User: The target is an SRPBCC family protein from Nocardioides.

Target sequence: MPVVEVVLPVPPAAAFAYLADPRNRPAWQSSLRAVAEVVVPDGDPTAVGVTWTDVTAVPGVRPRLRTVVSEPGRRWAEVGELAGFSATLDLAFGPEPRGTRVVATFTVAGWGVGALLGRLAVVAVRSDLRRAGELMRTAGHE

Starting minibinder: NFLFDLDEEDIEFLTPEEMLRFLRSMKREAEAAMEEAEENVKDPEERERLKRQLAAIYYFAESVSEAVEYDMRNQ

Computed backbone of the complex, before any changes:
């Protein structure tokens, strides 16, 4: 199961609030140009049931995503559908002396090669989370 | 199909440079397969579905390539 771990330089509540809000995704996920069609049913952009579309630079690649787990400061997860693949990103948050430990699990299901794609993609997830940490630090969290 | 030649166990042992070469090949093969689908798959709905799947594979490979390059540059 593809798993990576990153320590972020902000408290768990702040890390959760930043990472679980899809409107922040283009800033920290380097593969995204934008998010579109963001639907927030109950005014909380981090809640279960929020949906959006990731807009990528690759023509025809526009995954639709949904938040399926939201436990503020503790756990967040999304499920996305793309071209017959189904992907899940699951973030678990724990306190650290210098911030937050985030354990990220990324899995891909679908035809033939899903497990391979999951192992490959978790490399990008680690890099993206490191970027998110830098952004949160420079945004006045220290 | 180049994707069926892959061994998941081998991925764990690649150096960053080997990973980049593998990902570059994966992108080239996905592009070639999309061109082949455009040329040879006559059902428009099946053709577009296959091209989208191949584009998704390209996207994963490109995203991982960027991450590996970033990590090499910053460490």
């Amino acid at each position: 199961m593809p798993v990576v771990e990153v320590v972020l330089p902000v408290p768990p509540a702040a890390a959760f609030a930043y990472l679980a809000d899809p409107r922040n995704r283009p800033a920290w996920q380097s593969s995204l140009r934008a998010v579109a069609e963001v639907v927030v049913p109950d005014g909380d952009p981090t809640a279960v049931g929020v949906t959006w579309t990731d807009v990528t630079a690759v023509p025809g690649v526009r995954p639709r995503l949904r938040t399926v787990v939201s436990e503020p400061g503790r756990r967040w997860a999304e499920v996305g559908e793309l071209a017959g693949f189904s992907a899940t990103l699951d973030l678990a948050f724990g306190p650290e002396p210098r911030g937050t430990r985030v354990v990220a699990t990324f899995t891909v299901a679908g035809w033939g090669v899903g497990a391979l794609l999951g192992r490959l993609a978790v490399v990008a997830v680690r890099s993206d989370l490191r970027r998110a940490g830098e952004l949160m630090r420079t945004a006045g969290h220290e | 199909n180049f994707l069926f030649d892959l061994d998941e166990e081998d991925i764990e042992f690649l150096t960053p440079e080997e990973m980049l070469r593998f990902l570059r090949s994966m992108k080239r093969e996905a592009e070639a397969a999309m061109e082949e689908a455009e040329e040879n798959v006559k059902d428009p709905e099946e053709r577009e579905r296959l091209k989208r799947q191949l584009a998704a594979i390209y996207y994963f490979a490109e995203s991982v390539s960027e991450a590996v390059e970033y990590d090499m540059r910053n460490q």

Model: All structures and binding effects discussed here are inferred by computation rather than observed.

User: What does the first step, A67I, do?

Model: Ala67, in the binder's third helix, rests against target Ala124. With isoleucine, the design is predicted to bind worse, so the starting sequence stays. No reliable pose emerges, but a branched side chain may be too bulky this close to the target helix.

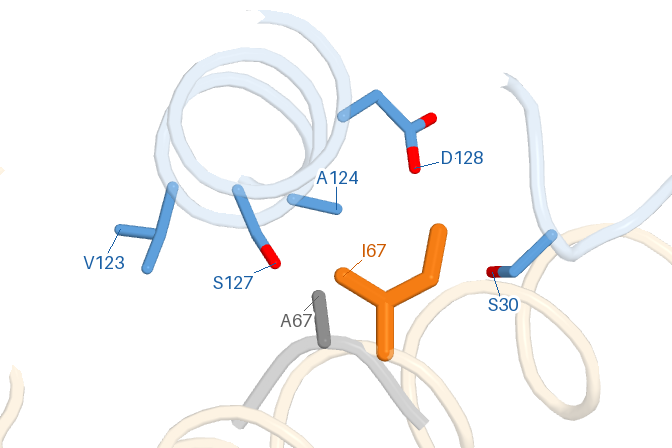
A67I near target Val123, Ala124 and Ser127, with the old side chain gray, the new one orange and target residues blue. Dashes in these pictures mark polar contacts in a single prediction; the text follows the consensus of the predictions, so the two can differ.

User: What if A67I comes with L6A and D71R?

Model: Besides the Ala67 contact, binder loop residue Leu6 grazes target Leu116, and binder Asp71 in helix 3 forms a salt bridge with target Arg130. Predicted affinity falls, and the set is dropped. The pose is uncertain. Arginine could repel target Arg130, though A67I is already unfavorable alone.

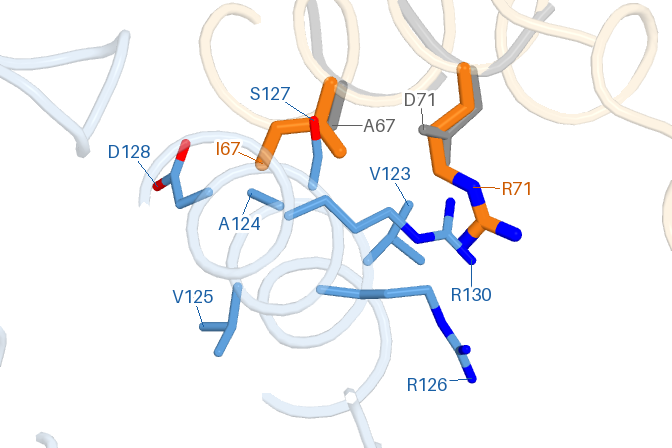
A67I and D71R laid onto the earlier pose, near target Ala124, Ser127 and Arg130.

User: How about F22W with F60L?

Model: Binder Phe22 in helix 2 touches target Leu120, while Phe60 in helix 3 meets target Phe106, Leu117 and Ala121. Predicted binding is about the same, and neither replacement is kept. The tryptophan reaches target Leu116, Leu117 and Leu120, while the leucine retains only Leu117. Binder Glu12 also loses its salt bridge to target Arg119. The larger ring at one position may offset the missing ring at the other.

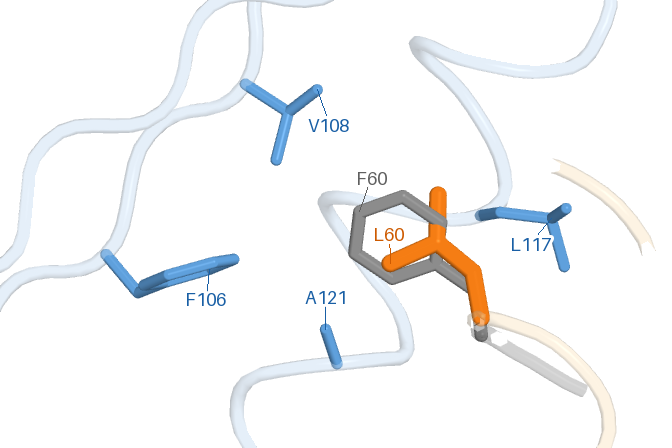
F60L beside target Phe106, Val108, Leu117 and Ala121.

User: And E8P with V64A?

Model: Glu8, in the binder's first helix, lies against target Ala115 and Leu116, and Val64 in helix 3 against target Leu120 and Val123. The modelled interface improves, making this the best design so far. Proline keeps the same partners, and alanine keeps Leu120. Removing a charge beside nonpolar residues may help, as may a smaller side chain facing the target helix, but their effects cannot be separated.

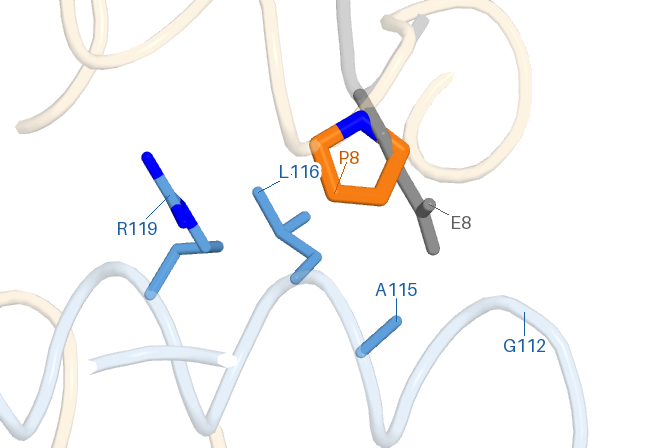
E8P beside target Ala115, Leu116 and Arg119.

User: What happens on adding L23K and F60H?

Model: Binder Leu23 in helix 2 contacts target Leu120, and binder Phe60 sits among target Phe106, Leu117 and Ala121. This variant is predicted to bind far worse and is discarded. It has no dependable pose. Burying charged or polar groups against this greasy surface is probably costly, though either replacement could dominate.

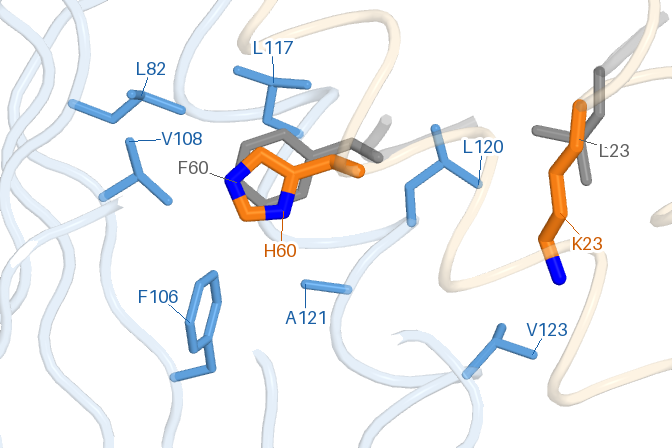
F60H and L23K with target Phe106, Leu117, Leu120 and Ala121.

User: What about F22I, A64P and A67G together?

Model: In the best design so far, binder Phe22 touches target Leu116, binder Ala64 touches target Leu120, and binder Ala67 touches target Val123 and Ala124. Predicted affinity hardly moves, so none is adopted. Ile22 has no consistent partner, Pro64 meets target Leu120 and Val123, and Gly67 only brushes target Ser127. Binder Glu66 gains a hydrogen bond to target Ser30, so gains and losses may cancel.

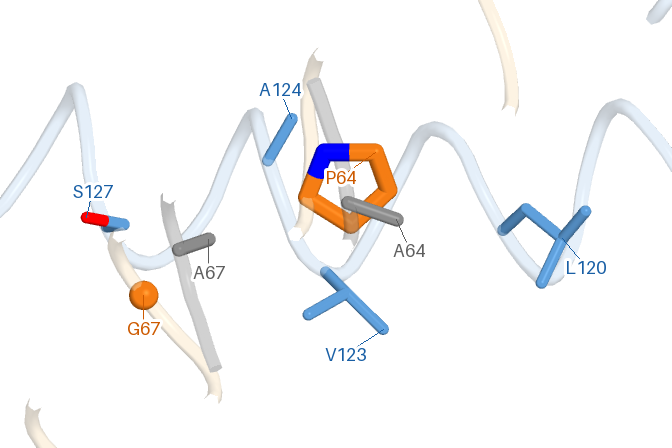
A64P and A67G facing target Leu120, Val123, Ala124 and Ser127.

User: What does Y70N do?

Model: Tyr70, in the binder's third helix, just grazes target Ser127. The replacement is computed to be roughly neutral and is not retained. Asparagine makes the same faint contact, suggesting that the ring contributes little at this edge of the interface.

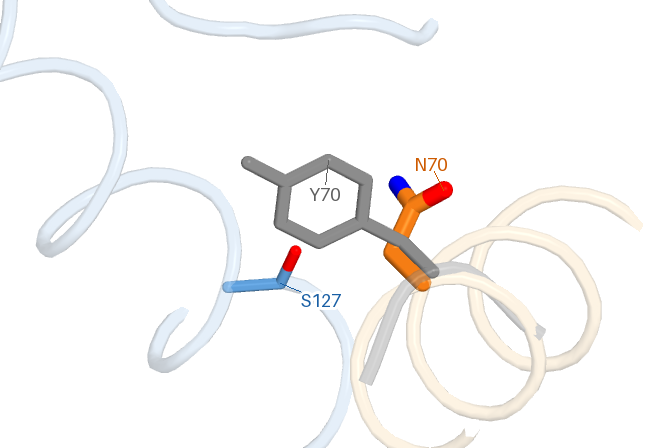
Y70N beside target Ser127.

User: And Y59K?

Model: Binder Tyr59 in helix 3 hydrogen-bonds to target Ser31 and nestles against it and target Thr56, Val58 and Val61. The modelled interface deteriorates sharply, so tyrosine stays. The variant cannot be placed with confidence, but a flexible, charged lysine probably cannot replace a broad ring that also positions a hydroxyl among these loop residues.

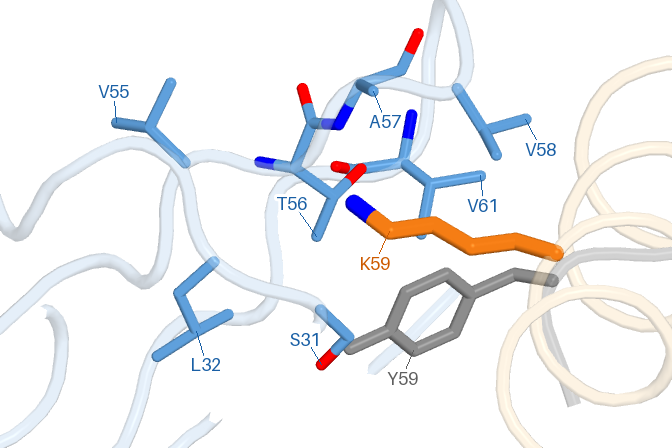
Y59K laid onto the earlier pose, near target Ser31, Thr56, Val58 and Val61.

User: How does Q53R fare?

Model: Binder Gln53 in helix 3 currently contacts target Ala83. Predicted affinity rises, and the replacement is carried forward. Arginine touches target Trp111 as well as Ala83. Elsewhere, binder Ile57 gains target Phe85, while binder Phe60 loses target Phe106. The long side chain and its flat, positive tip plausibly suit the tryptophan ring.

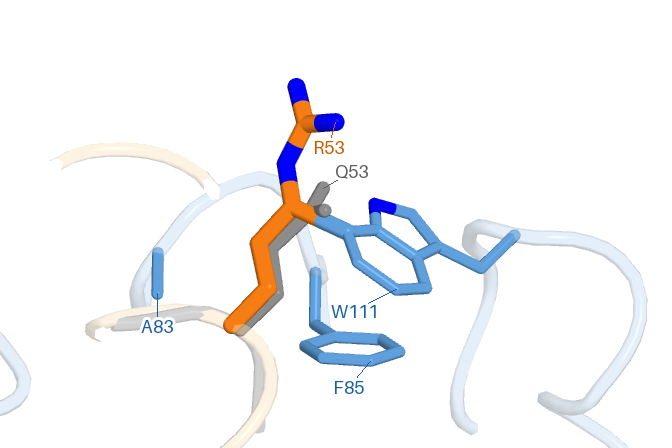
Q53R with target Ala83, Phe85 and Trp111.

User: What comes of A56V in the next step?

Model: Ala56, one turn along the same binder helix, lies against target strand residues Leu82 and Phe85. Valine is computed to be favorable and is kept. It retains only Leu82, while binder Phe60 regains target Phe106. Extra nonpolar bulk may give a snugger fit, although the contacts alone do not settle why.

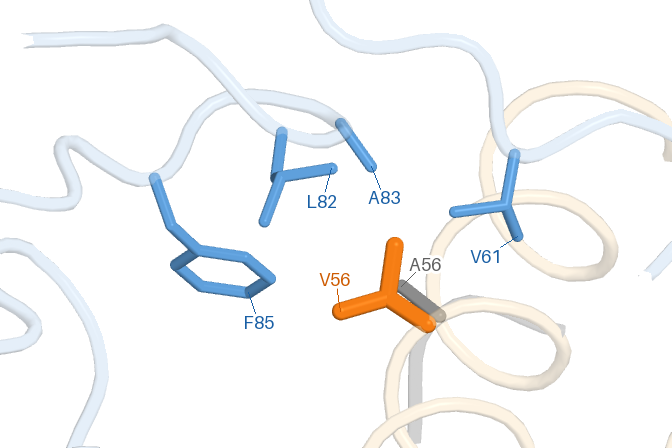
A56V among target Val61, Leu82, Ala83 and Phe85.

User: What about F60M?

Model: Binder Phe60 now reaches target Leu82, Phe106 and Val108 on the strands, and Leu117 and Ala121 on the helix. The methionine variant is predicted to bind worse, so phenylalanine remains. Methionine holds only the helical partners. It is hydrophobic too, but apparently lacks the breadth to span this pocket.

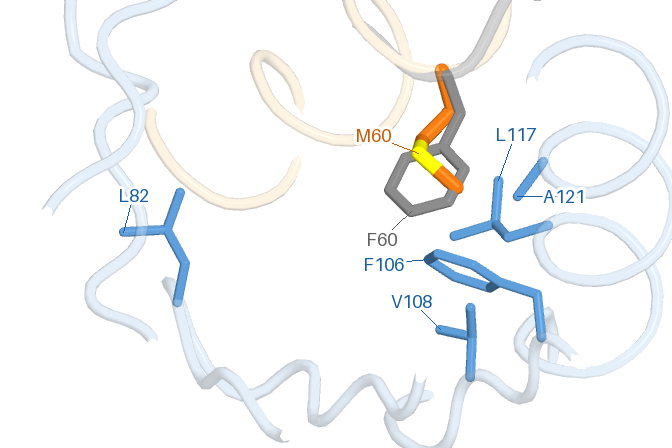
F60M among target Leu82, Phe106, Val108, Leu117 and Ala121.

User: And L23Q with A64I?

Model: Binder Leu23 and Ala64 both lean on target Leu120. The pair is computed to be unfavorable and is set aside. Glutamine scarcely reaches Leu120, while isoleucine touches it and target Ala121. Contacts shift elsewhere too, with binder Pro8 and Phe22 losing target Leu116. Added polarity at 23, crowding at 64, or both could be responsible.

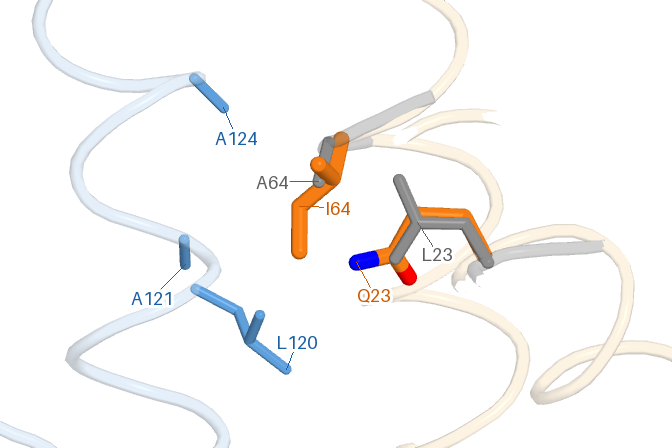
A64I and L23Q near target Leu120, Ala121 and Ala124.

User: What does A61Y do?

Model: Ala61, in the binder's third helix, makes only glancing contact with target Leu120. Predicted affinity falls, so alanine stays. Tyrosine presses against target Leu117 and Leu120, but binder Phe22, Met26 and Ile57 lose target Leu116, Leu120 and Trp111, respectively. The large ring seems to make its contacts at its neighbors' expense.

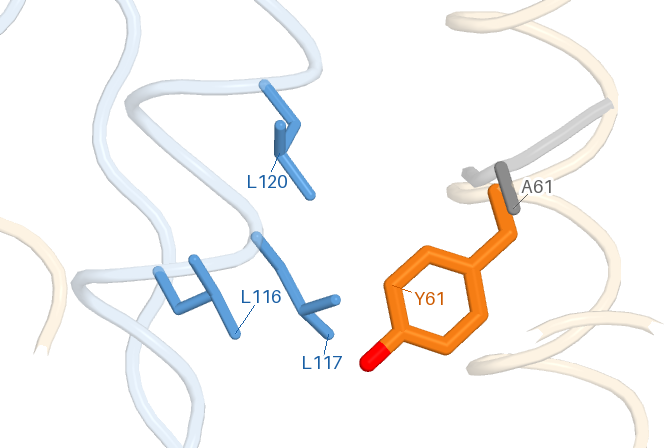
A61Y beside target Leu116, Leu117 and Leu120.

User: How do E12P, I57M and E66I fare together?

Model: Binder Glu12 in helix 1 now has no stable target partner. In helix 3, Ile57 contacts target Trp111, and Glu66 skims target Ser30 and Ser31. The modelled interface improves, and all three join the best design so far. Pro12 brushes target Arg119, Met57 touches target Trp111 and Val113, and Ile66 still skims the serines. Methionine's longer reach is a plausible contributor, but no variant isolates it.

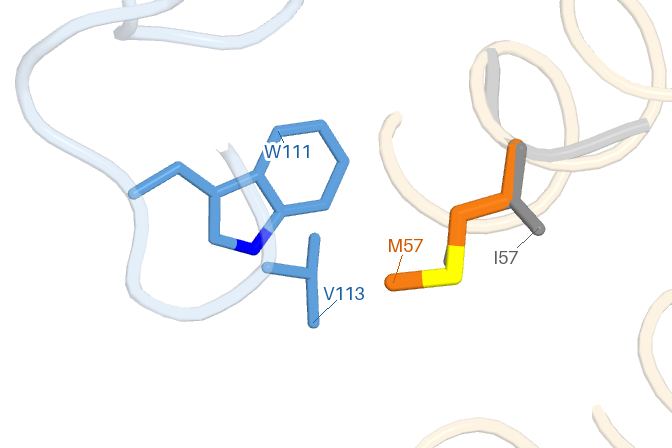
I57M beside target Trp111 and Val113.

User: What about F4L?

Model: Phe4 lies in a binder loop without lasting target contact. Predicted binding is essentially unchanged, and phenylalanine stays. Leucine finds no regular partner either, as might be expected outside the interface.

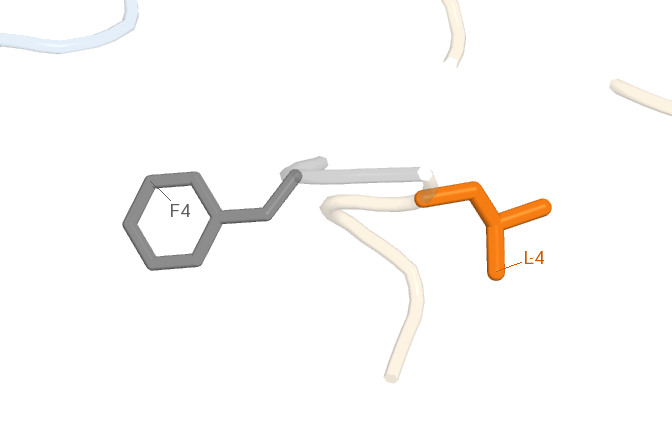
F4L with the old binder laid onto the new pose and no target residue near enough to draw.

User: And M19L?

Model: Met19, in the binder's second helix, lightly touches target Leu120 and Val123. With leucine the design is predicted to bind better, so it is kept. Leucine merely grazes Leu120, and the contacts do not explain the gain.

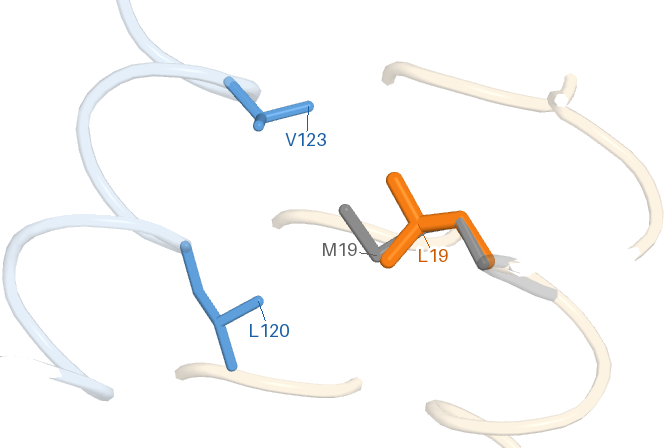
M19L near target Leu120 and Val123.

User: Which design is best overall?

Model: The one carrying E8P, E12P, M19L, Q53R, A56V, I57M, V64A and E66I. It is predicted to bind far better than the start, with a confidently modelled interface.

Final sequence: NFLFDLDPEDIPFLTPEELLRFLRSMKREAEAAMEEAEENVKDPEERERLKRRLAVMYYFAESASIAVEYDMRNQ

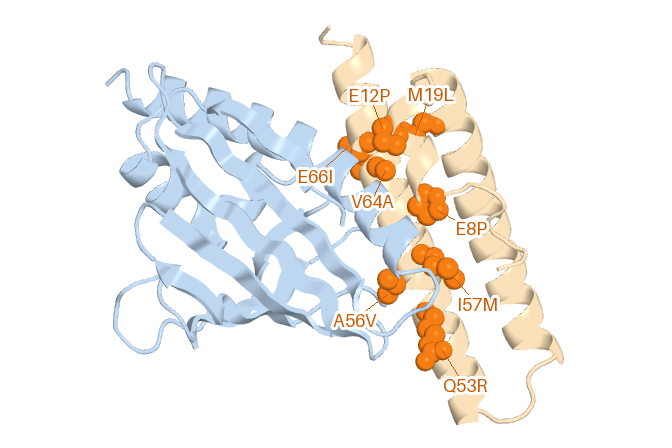
The final complex, with the target pale blue, the binder pale orange and side chains that differ from the start as orange spheres.

User: What does this target want from a binder?

Model: The predictions favor a largely nonpolar face centered on the binder's third helix. Its aromatic anchors are Tyr59, hydrogen-bonded to target Ser31, and Phe60, spanning the target's strands and helix. Nearby they favor Arg53 against target Trp111 and Val56 against target Leu82. Met57 also meets that tryptophan, though its support comes from a combined step.

Small side chains at binder positions 61, 64 and 67 appear to suit the target helix around Leu120 and Ala124. Nonpolar binder residues Pro8, Ile11, Phe22, Leu23 and Met26 cover target Leu116 and Leu120. Leucine is favored at binder position 19 for unclear reasons, while the replacements at 4 and 70 matter little.

The predictions argue against giving up the rings at binder positions 59 and 60 or adding bulk at 61 and 67. Less certainly, because the replacements come in pairs, they also disfavor polar residues at 23 and 60 and isoleucine at 64.